# Designing a minibinder against a Providencia Sel1 repeat protein

The target is a Sel1 repeat family protein from Providencia.

Target sequence: MIALSYPLNSIYKKYANKPSDPMAQFYLAEMYFEGKGVSKNYSRAIEWYIKSANQGYADAQLELGYLYYYGDVIKQDKDKASELFKKACLNGIEDYDELCAEWR

Starting binder sequence: SLLAELLRIYADAVEAGRLDGVPPERVAELSDSDRRYFRKTSAFIAFRWEQLGNPSPEQRAILARVIRKQIQ

Predicted complex (target, then binder):
């Protein structure tokens, strides 16, 4: 029995039912990354982050940028991290808006 | 909290012109989620620092202000 009887499983199903929505893709990635409602799985998390980031979802672009910057679960690639951080800024990451203003 | 303390130390170091204000062993003391948060913030700040290429005191103050906003 996977966590079907827990509230997190219903949250997982909610997002899994919208597999093309970039926000849902981002939260699926977060669930796999943290092991929330599903078993932790970095490879699946990264697949979902990539799908979300490719649709311009800034939070996913930021997360991928961070992962490429440190190279913990993907092979380090600071040039790709730079691209993703810039895309995240252009698509709006409010927590870092002041930093992003200098690129405009 | 430990996260807030380490972010404050990091911000002070960045304003003073350094990116190495919080050693890796102190970052390792954070919970998994707090460590992820700290490292994400640190990666973005370090990236901007590299883009600026020797940031001025005014630019360093902006970087430090962004870090301090994460504490609130």

All structures and binding outcomes described here are computed predictions, and none is a measurement.

## 1. A43F and R48N

On the binder's third helix, A43 rests against target Y69 and Y70, with a backbone hydrogen bond to the latter. Binder R48 lies on target L99 and W103 and forms a salt bridge with E102. Built from the starting design, the A43F/R48N mutant is predicted to be the weaker binder. It cannot be placed reliably on the target. Phenylalanine may crowd the tyrosines and asparagine may be too short to replace arginine, but their effects cannot be separated.

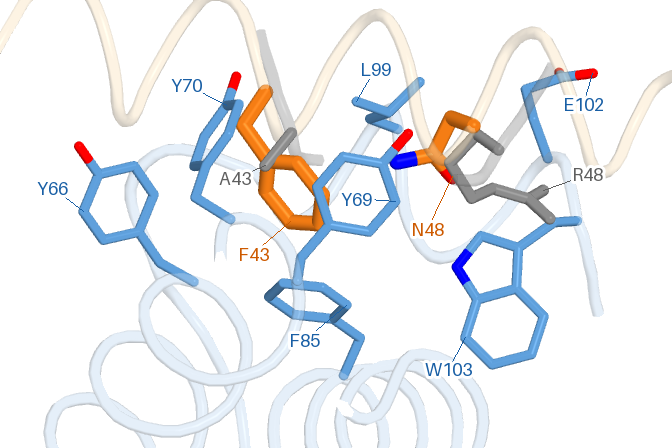
A43F and R48N near target Y69, Y70, L99, E102 and W103, with old side chains in gray, new ones in orange and target residues in blue. Each close-up shows one of several predicted models, with close polar atoms joined by dashes; the description keeps to bonds found in a majority of the models.

## 2. Q70H

Binder Q70, on the fourth helix, only grazes the target loop carrying D95 and Y96. Q70H seems to leave predicted affinity intact, and it is not retained. Histidine packs against both loop residues, but binder T41 loses its hydrogen bond to target Y96 and binder F44 leaves target W103. These changes may offset one another.

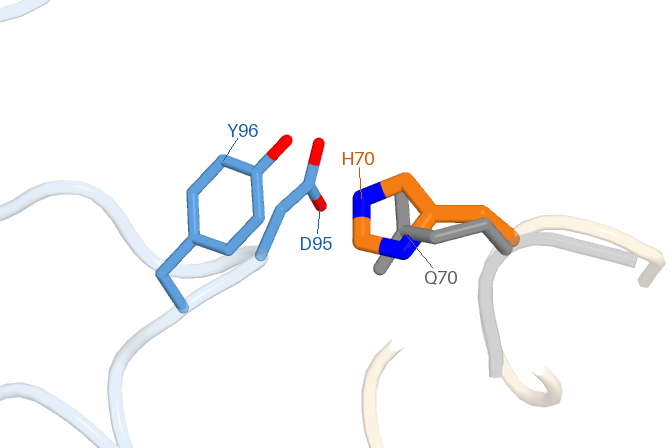
Q70H beside target D95 and Y96.

## 3. A43Y and I62Y

Here A43Y, beside target Y69 and Y70, is examined together with I62Y, which replaces a fourth-helix residue in contact with target E98. Predicted binding is diminished by the pair. No dependable bound arrangement emerges. Both mutants with a ring at binder position 43 share this uncertainty, which suggests crowding, although each carries a second edit.

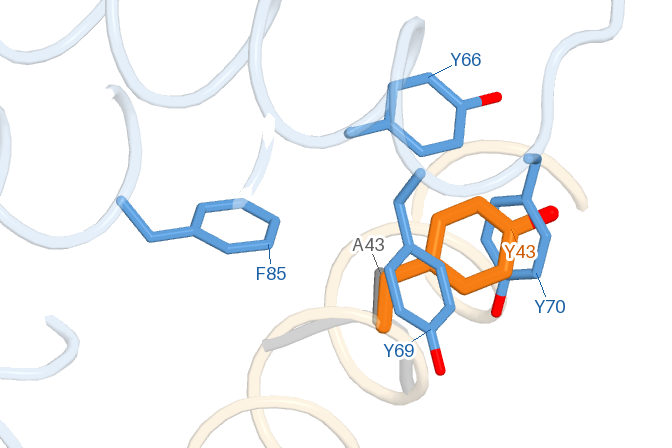
A43Y, laid onto the earlier design's pose, with target Y66, Y69, Y70 and F85.

## 4. A43I

Binder A43, whose methyl group meets target Y69 and Y70, is now changed alone. Should A43I be made, recognition of the target is expected to deteriorate. Isoleucine reaches target Y66 as well, but binder R39 loses its backbone hydrogen bond to target Y70 and its salt bridge to D72, while binder F44 parts from target C89. A larger side chain probably wedges the helix away, consistent with both aromatic replacements.

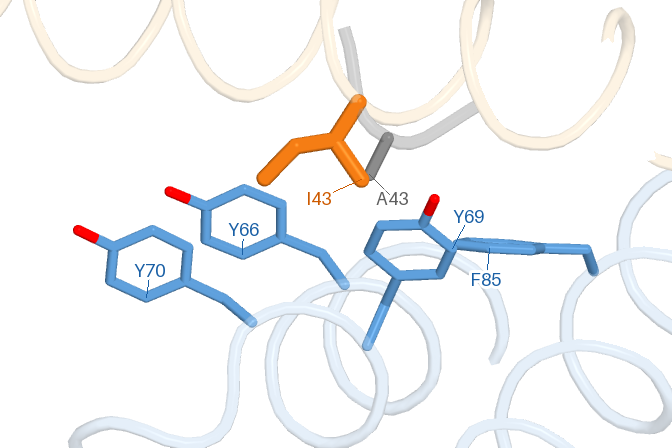
A43I among target Y66, Y69, Y70 and F85.

## 5. R36N and K69V

Binder R36, on the third helix, pairs with target E30, E34 and E63, lies against F33 and hydrogen-bonds to Y49. Binder K69, on the fourth, pairs with target E98. Against the best design so far, still the starting sequence, R36N with K69V likely loses on predicted binding. Asparagine merely brushes target F33 and Y66, and valine makes no lasting contact. Binder R39 and S42 gain hydrogen bonds to target Y66 and Y70, respectively, while binder A43 loses its own. Removing positive charge from an acidic surface may be costly, but neither edit is isolated.

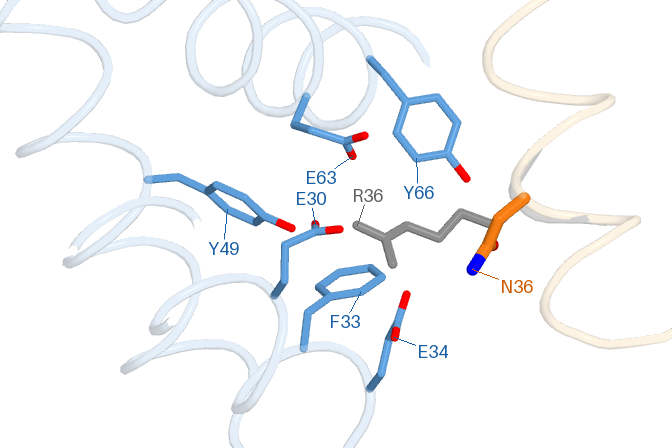
R36N with target E30, F33, E34, Y49, E63 and Y66.

## 6. S42V and I62V

Binder S42 sits at the margin of target Y70, and binder I62 leans on target E98. In terms of predicted binding, S42V with I62V is an improvement, and both edits are carried forward. Each valine keeps much the same contact as its predecessor. Meanwhile, binder T41 and A43 lose their hydrogen bonds to the target, and binder F44 leaves target W103. The contacts do not explain the gain, and neither edit can be credited alone.

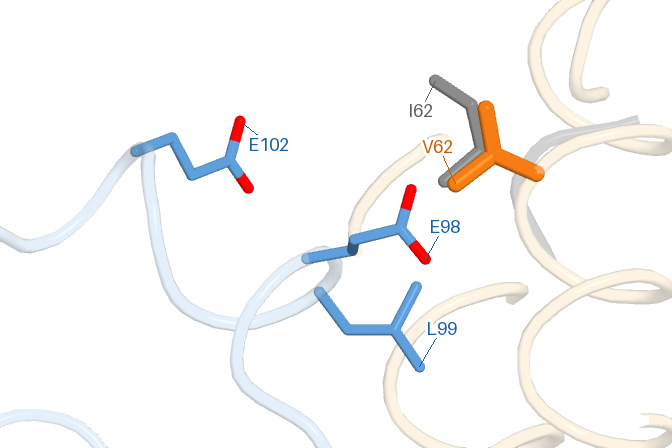
I62V near target E98, L99 and E102.

## 7. R39E

Binder R39, on the third helix, packs against target Y70, hydrogen-bonds to it through the backbone and pairs with D72 in the adjoining loop. The R39E mutant, built from the best design so far, is predicted to bind more weakly. Glutamate preserves the Y70 contacts but not the salt bridge. Losing that attraction is the likely cause, perhaps compounded by repulsion from the aspartate.

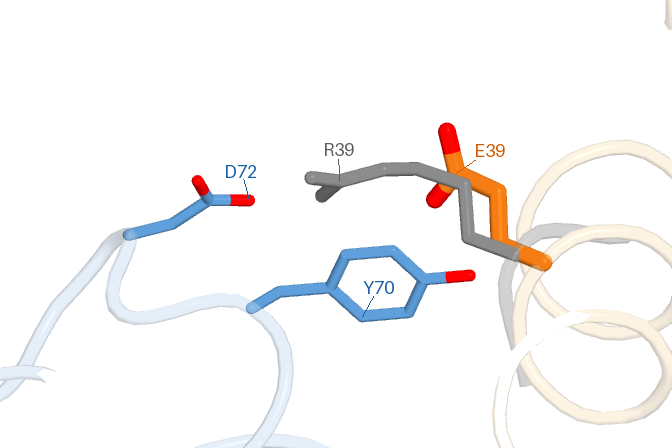
R39E beside target Y70 and D72.

## 8. F44Q

Binder F44 projects from the third helix into a hydrophobic pocket lined by target L62, F85, C89, I93, Y96 and L99. F44Q seems to diminish predicted affinity. Glutamine gives up the pocket and packs only against target Y66. Binder R48 also loses its salt bridge to target E102, and binder L63 separates from target L99. A polar amide is probably a poor substitute for a nonpolar ring in these surroundings.

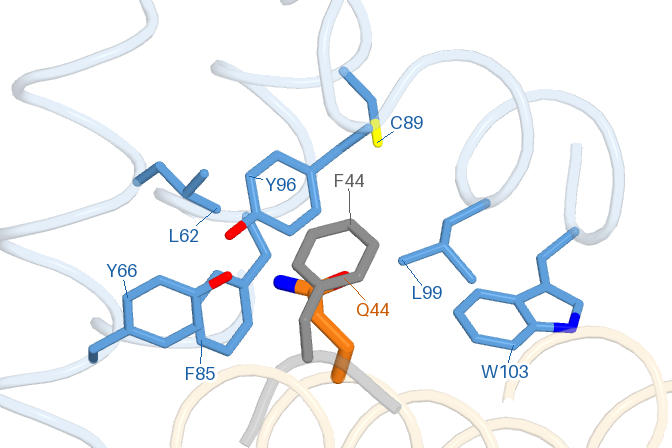
F44Q with target L62, Y66, F85, C89, Y96, L99 and W103.

## 9. F47W

Here F47W is examined, one helical turn further along, where the binder's phenylalanine lies against target S82, F85, K86 and W103. Predicted binding is enhanced by the edit, which joins the best design so far. Tryptophan keeps these contacts and adds a hydrogen bond to target S82. The indole plausibly suits this partly polar site because it combines a broad packing surface with an NH donor that phenylalanine lacks.

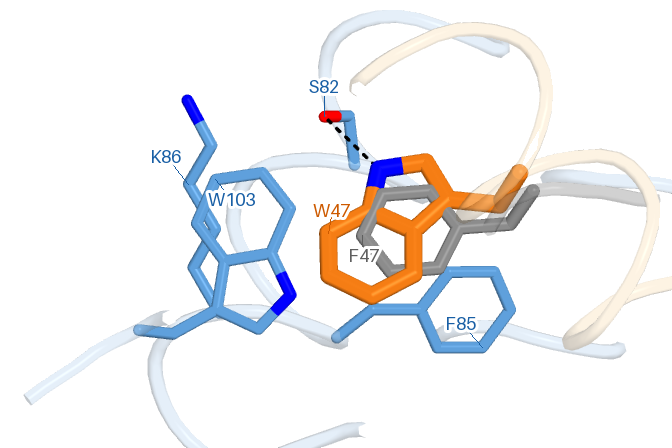
F47W among target S82, F85, K86 and W103.

## 10. R48K

Binder R48 now lies across target L99 and W103, hydrogen-bonds to the L99 backbone and pairs with E102. Should R48K be made, recognition of the target is expected to continue essentially unaltered, so arginine stays for now. Lysine keeps the packing and hydrogen bond but drops the salt bridge. Binder W47 gains contact with target C89, and binder Q59 with target W103. The bridge thus appears dispensable when a long side chain with a donor at its tip remains.

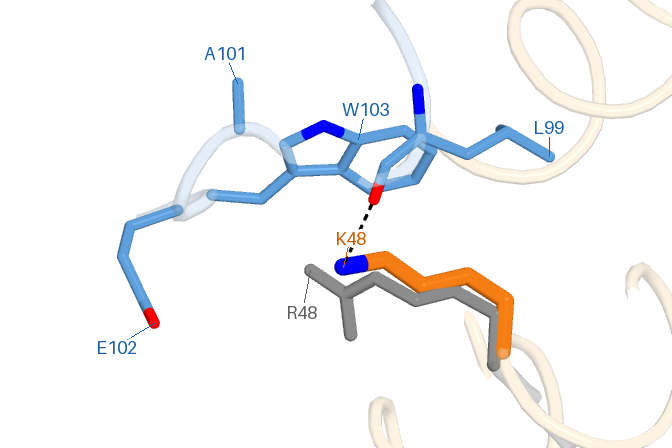
R48K near target L99, A101, E102 and W103.

## 11. R48L and Q51S

Binder R48, with its bonds to target L99 and E102, is edited alongside binder Q51, which skims target S82, K86 and W103. Against the best design so far, R48L with Q51S likely loses on computed binding. Leucine still packs on target L99 and W103 but can form neither polar bond. Serine packs against and hydrogen-bonds to W103, while binder W47 gains target C89 and binder F44 loses target I93. Since lysine copes without the salt bridge, the missing backbone hydrogen bond may matter more, though Q51S could contribute.

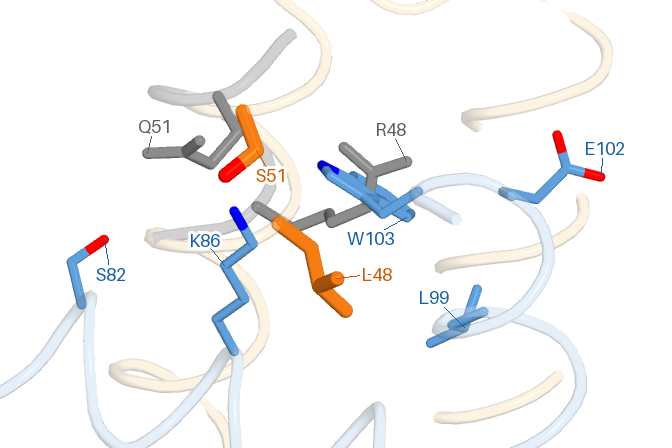
R48L and Q51S with target S82, K86, L99, E102 and W103.

## 12. R36Y and R48L

Binder R36 meets target E30, F33, E34 and E63, while binder R48 engages target L99, E102 and W103. In terms of predicted binding, R36Y with R48L is a step backward. Tyrosine stays on F33 and hydrogen-bonds to E63, but the salt bridges disappear. Leucine now packs on target Y96 and W103, binder F44 loses target L99, and the fourth helix gains contact with target D95. R48L is common to this mutant and the previous one, which casts suspicion on it without clearing R36Y.

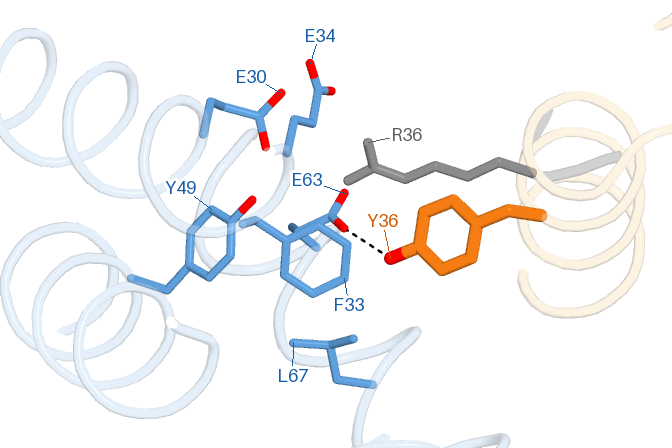
R36Y with target E30, F33, E34, Y49, E63 and L67.

## 13. R39V

R39V replaces the binder arginine that lies on target Y70 and pairs with D72. Built from the best design so far, this mutant is the weaker predicted binder. Like glutamate, valine retains the packing and backbone hydrogen bond to Y70 and forfeits the salt bridge. Because valine is uncharged, repulsion cannot account for both results, and the lost pairing with D72 is the simpler explanation.

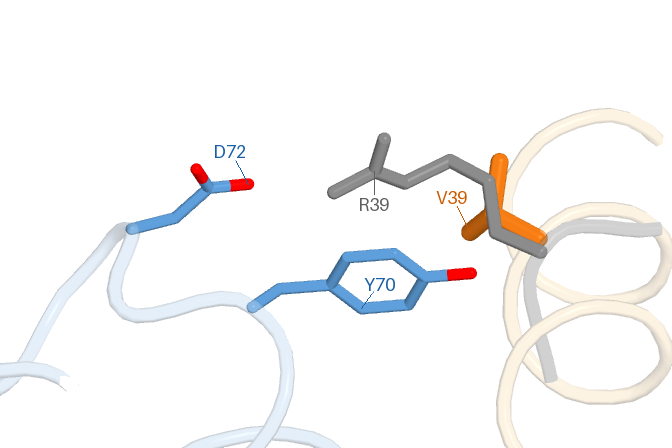
R39V beside target Y70 and D72.

## 14. F44Y

Binder F44 is enclosed at this stage by target L62, F85, I93, Y96 and L99. F44Y seems to diminish predicted affinity severely. Tyrosine keeps most of the packing but loses target I93, and binder V66 separates from target E98. These modest changes hardly account for so large a decline. The hydroxyl may be buried without a hydrogen-bonding partner, which would agree with the pocket's apparent intolerance of glutamine.

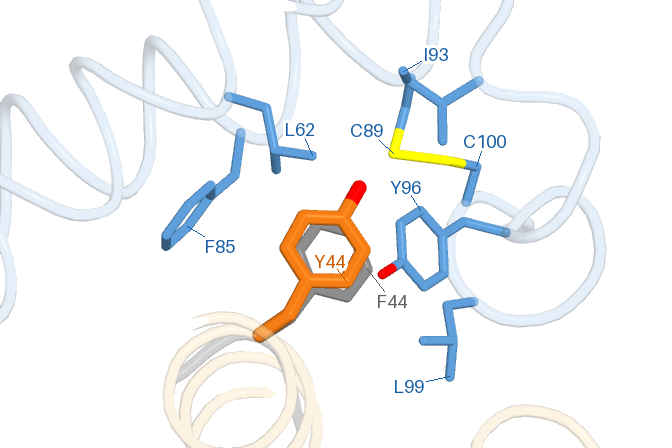
F44Y among target L62, F85, C89, I93, Y96, L99 and C100.

## 15. R36Q and R48K

Here R36Q is examined with R48K, replacing the binder arginines that meet target E30, F33, E34 and E63 at one site and L99, E102 and W103 at the other. Predicted binding is enhanced, and both edits are kept. Glutamine makes no persistent target contact, while lysine retains its packing and the hydrogen bond to the L99 backbone. R48K alone is about neutral on this background, so the gain probably comes from R36Q or from the combination. The contacts do not reveal why, but the R36 salt bridges appear unnecessary, shifting suspicion toward K69V and R48L in the earlier pairs.

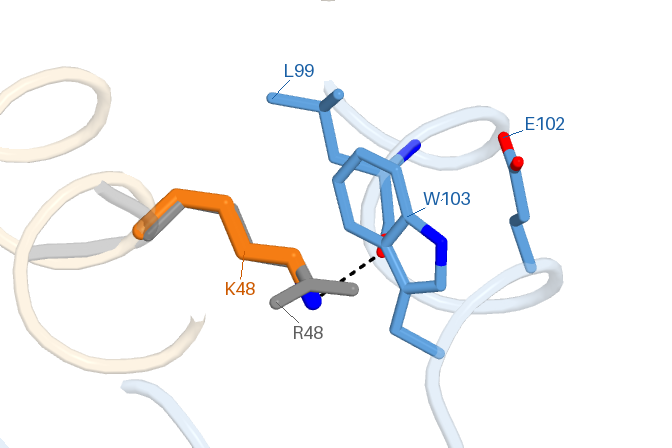
R48K near target L99, E102 and W103.

## 16. R39M and K69L

Binder R39 and K69 form salt bridges with target D72 and E98, respectively, and R39 also contacts target Y70. Should R39M and K69L be made, recognition of the target is expected to deteriorate sharply. Methionine packs on target Y66 and Y70 but loses the salt bridge and backbone hydrogen bond, and leucine only brushes target D95. New contacts from binder K40, A43 and F44 evidently fail to compensate. Losing both charge pairs may explain the size of the decline, although the share of each edit is unknown.

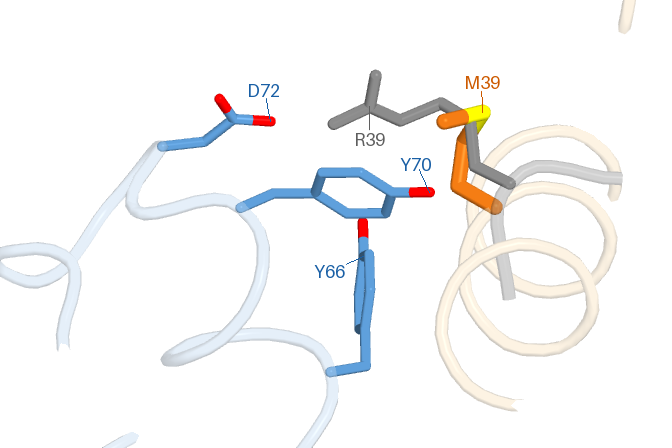
R39M with target Y66, Y70 and D72.

## The final design and what the target favors

The best design overall is mutant 15, which carries R36Q, S42V, F47W, R48K and I62V. It is predicted to bind far better than the starting design, with a confidently modelled interface.

Final binder sequence: SLLAELLRIYADAVEAGRLDGVPPERVAELSDSDRQYFRKTVAFIAWKWEQLGNPSPEQRAVLARVIRKQIQ

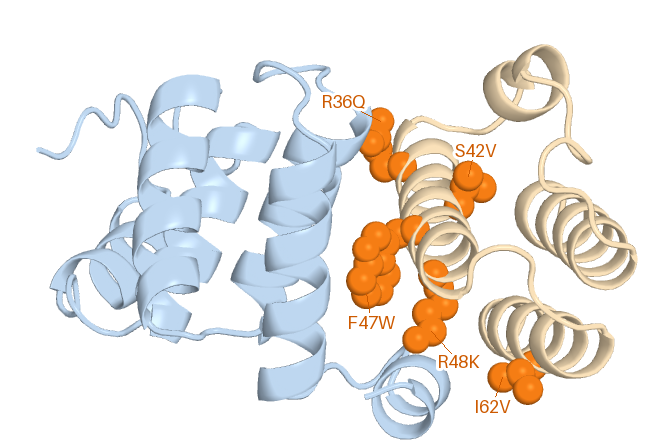
The final complex, with the target in pale blue, the binder in pale orange and side chains that differ from the start as orange spheres.

The predictions favor an interface carried by the binder's third helix, with phenylalanine at 44 in the pocket of target L62, F85, I93, Y96 and L99. They favor a small alanine at 43 against the target tyrosines, tryptophan at 47 to pack on target F85 and bond to S82, and arginine at 39 to pair with target D72. Binder position 48 accepts lysine or arginine, either of which can lie on target W103 and bond to the L99 backbone. Glutamine at 36 and valines at 42 and 62 are favored only in the combinations tested.

In the final model, binder K40 pairs with target E63, binder L63 and V66 cover target L99, and binder R65 and K69 pair with target E98. Of these, only K69 is varied, and never alone, so the case for its charge is tentative. The predictions argue against bulk at binder position 43, polar groups at 44, loss of the positive charge at 39 and, less firmly, leucine at 48.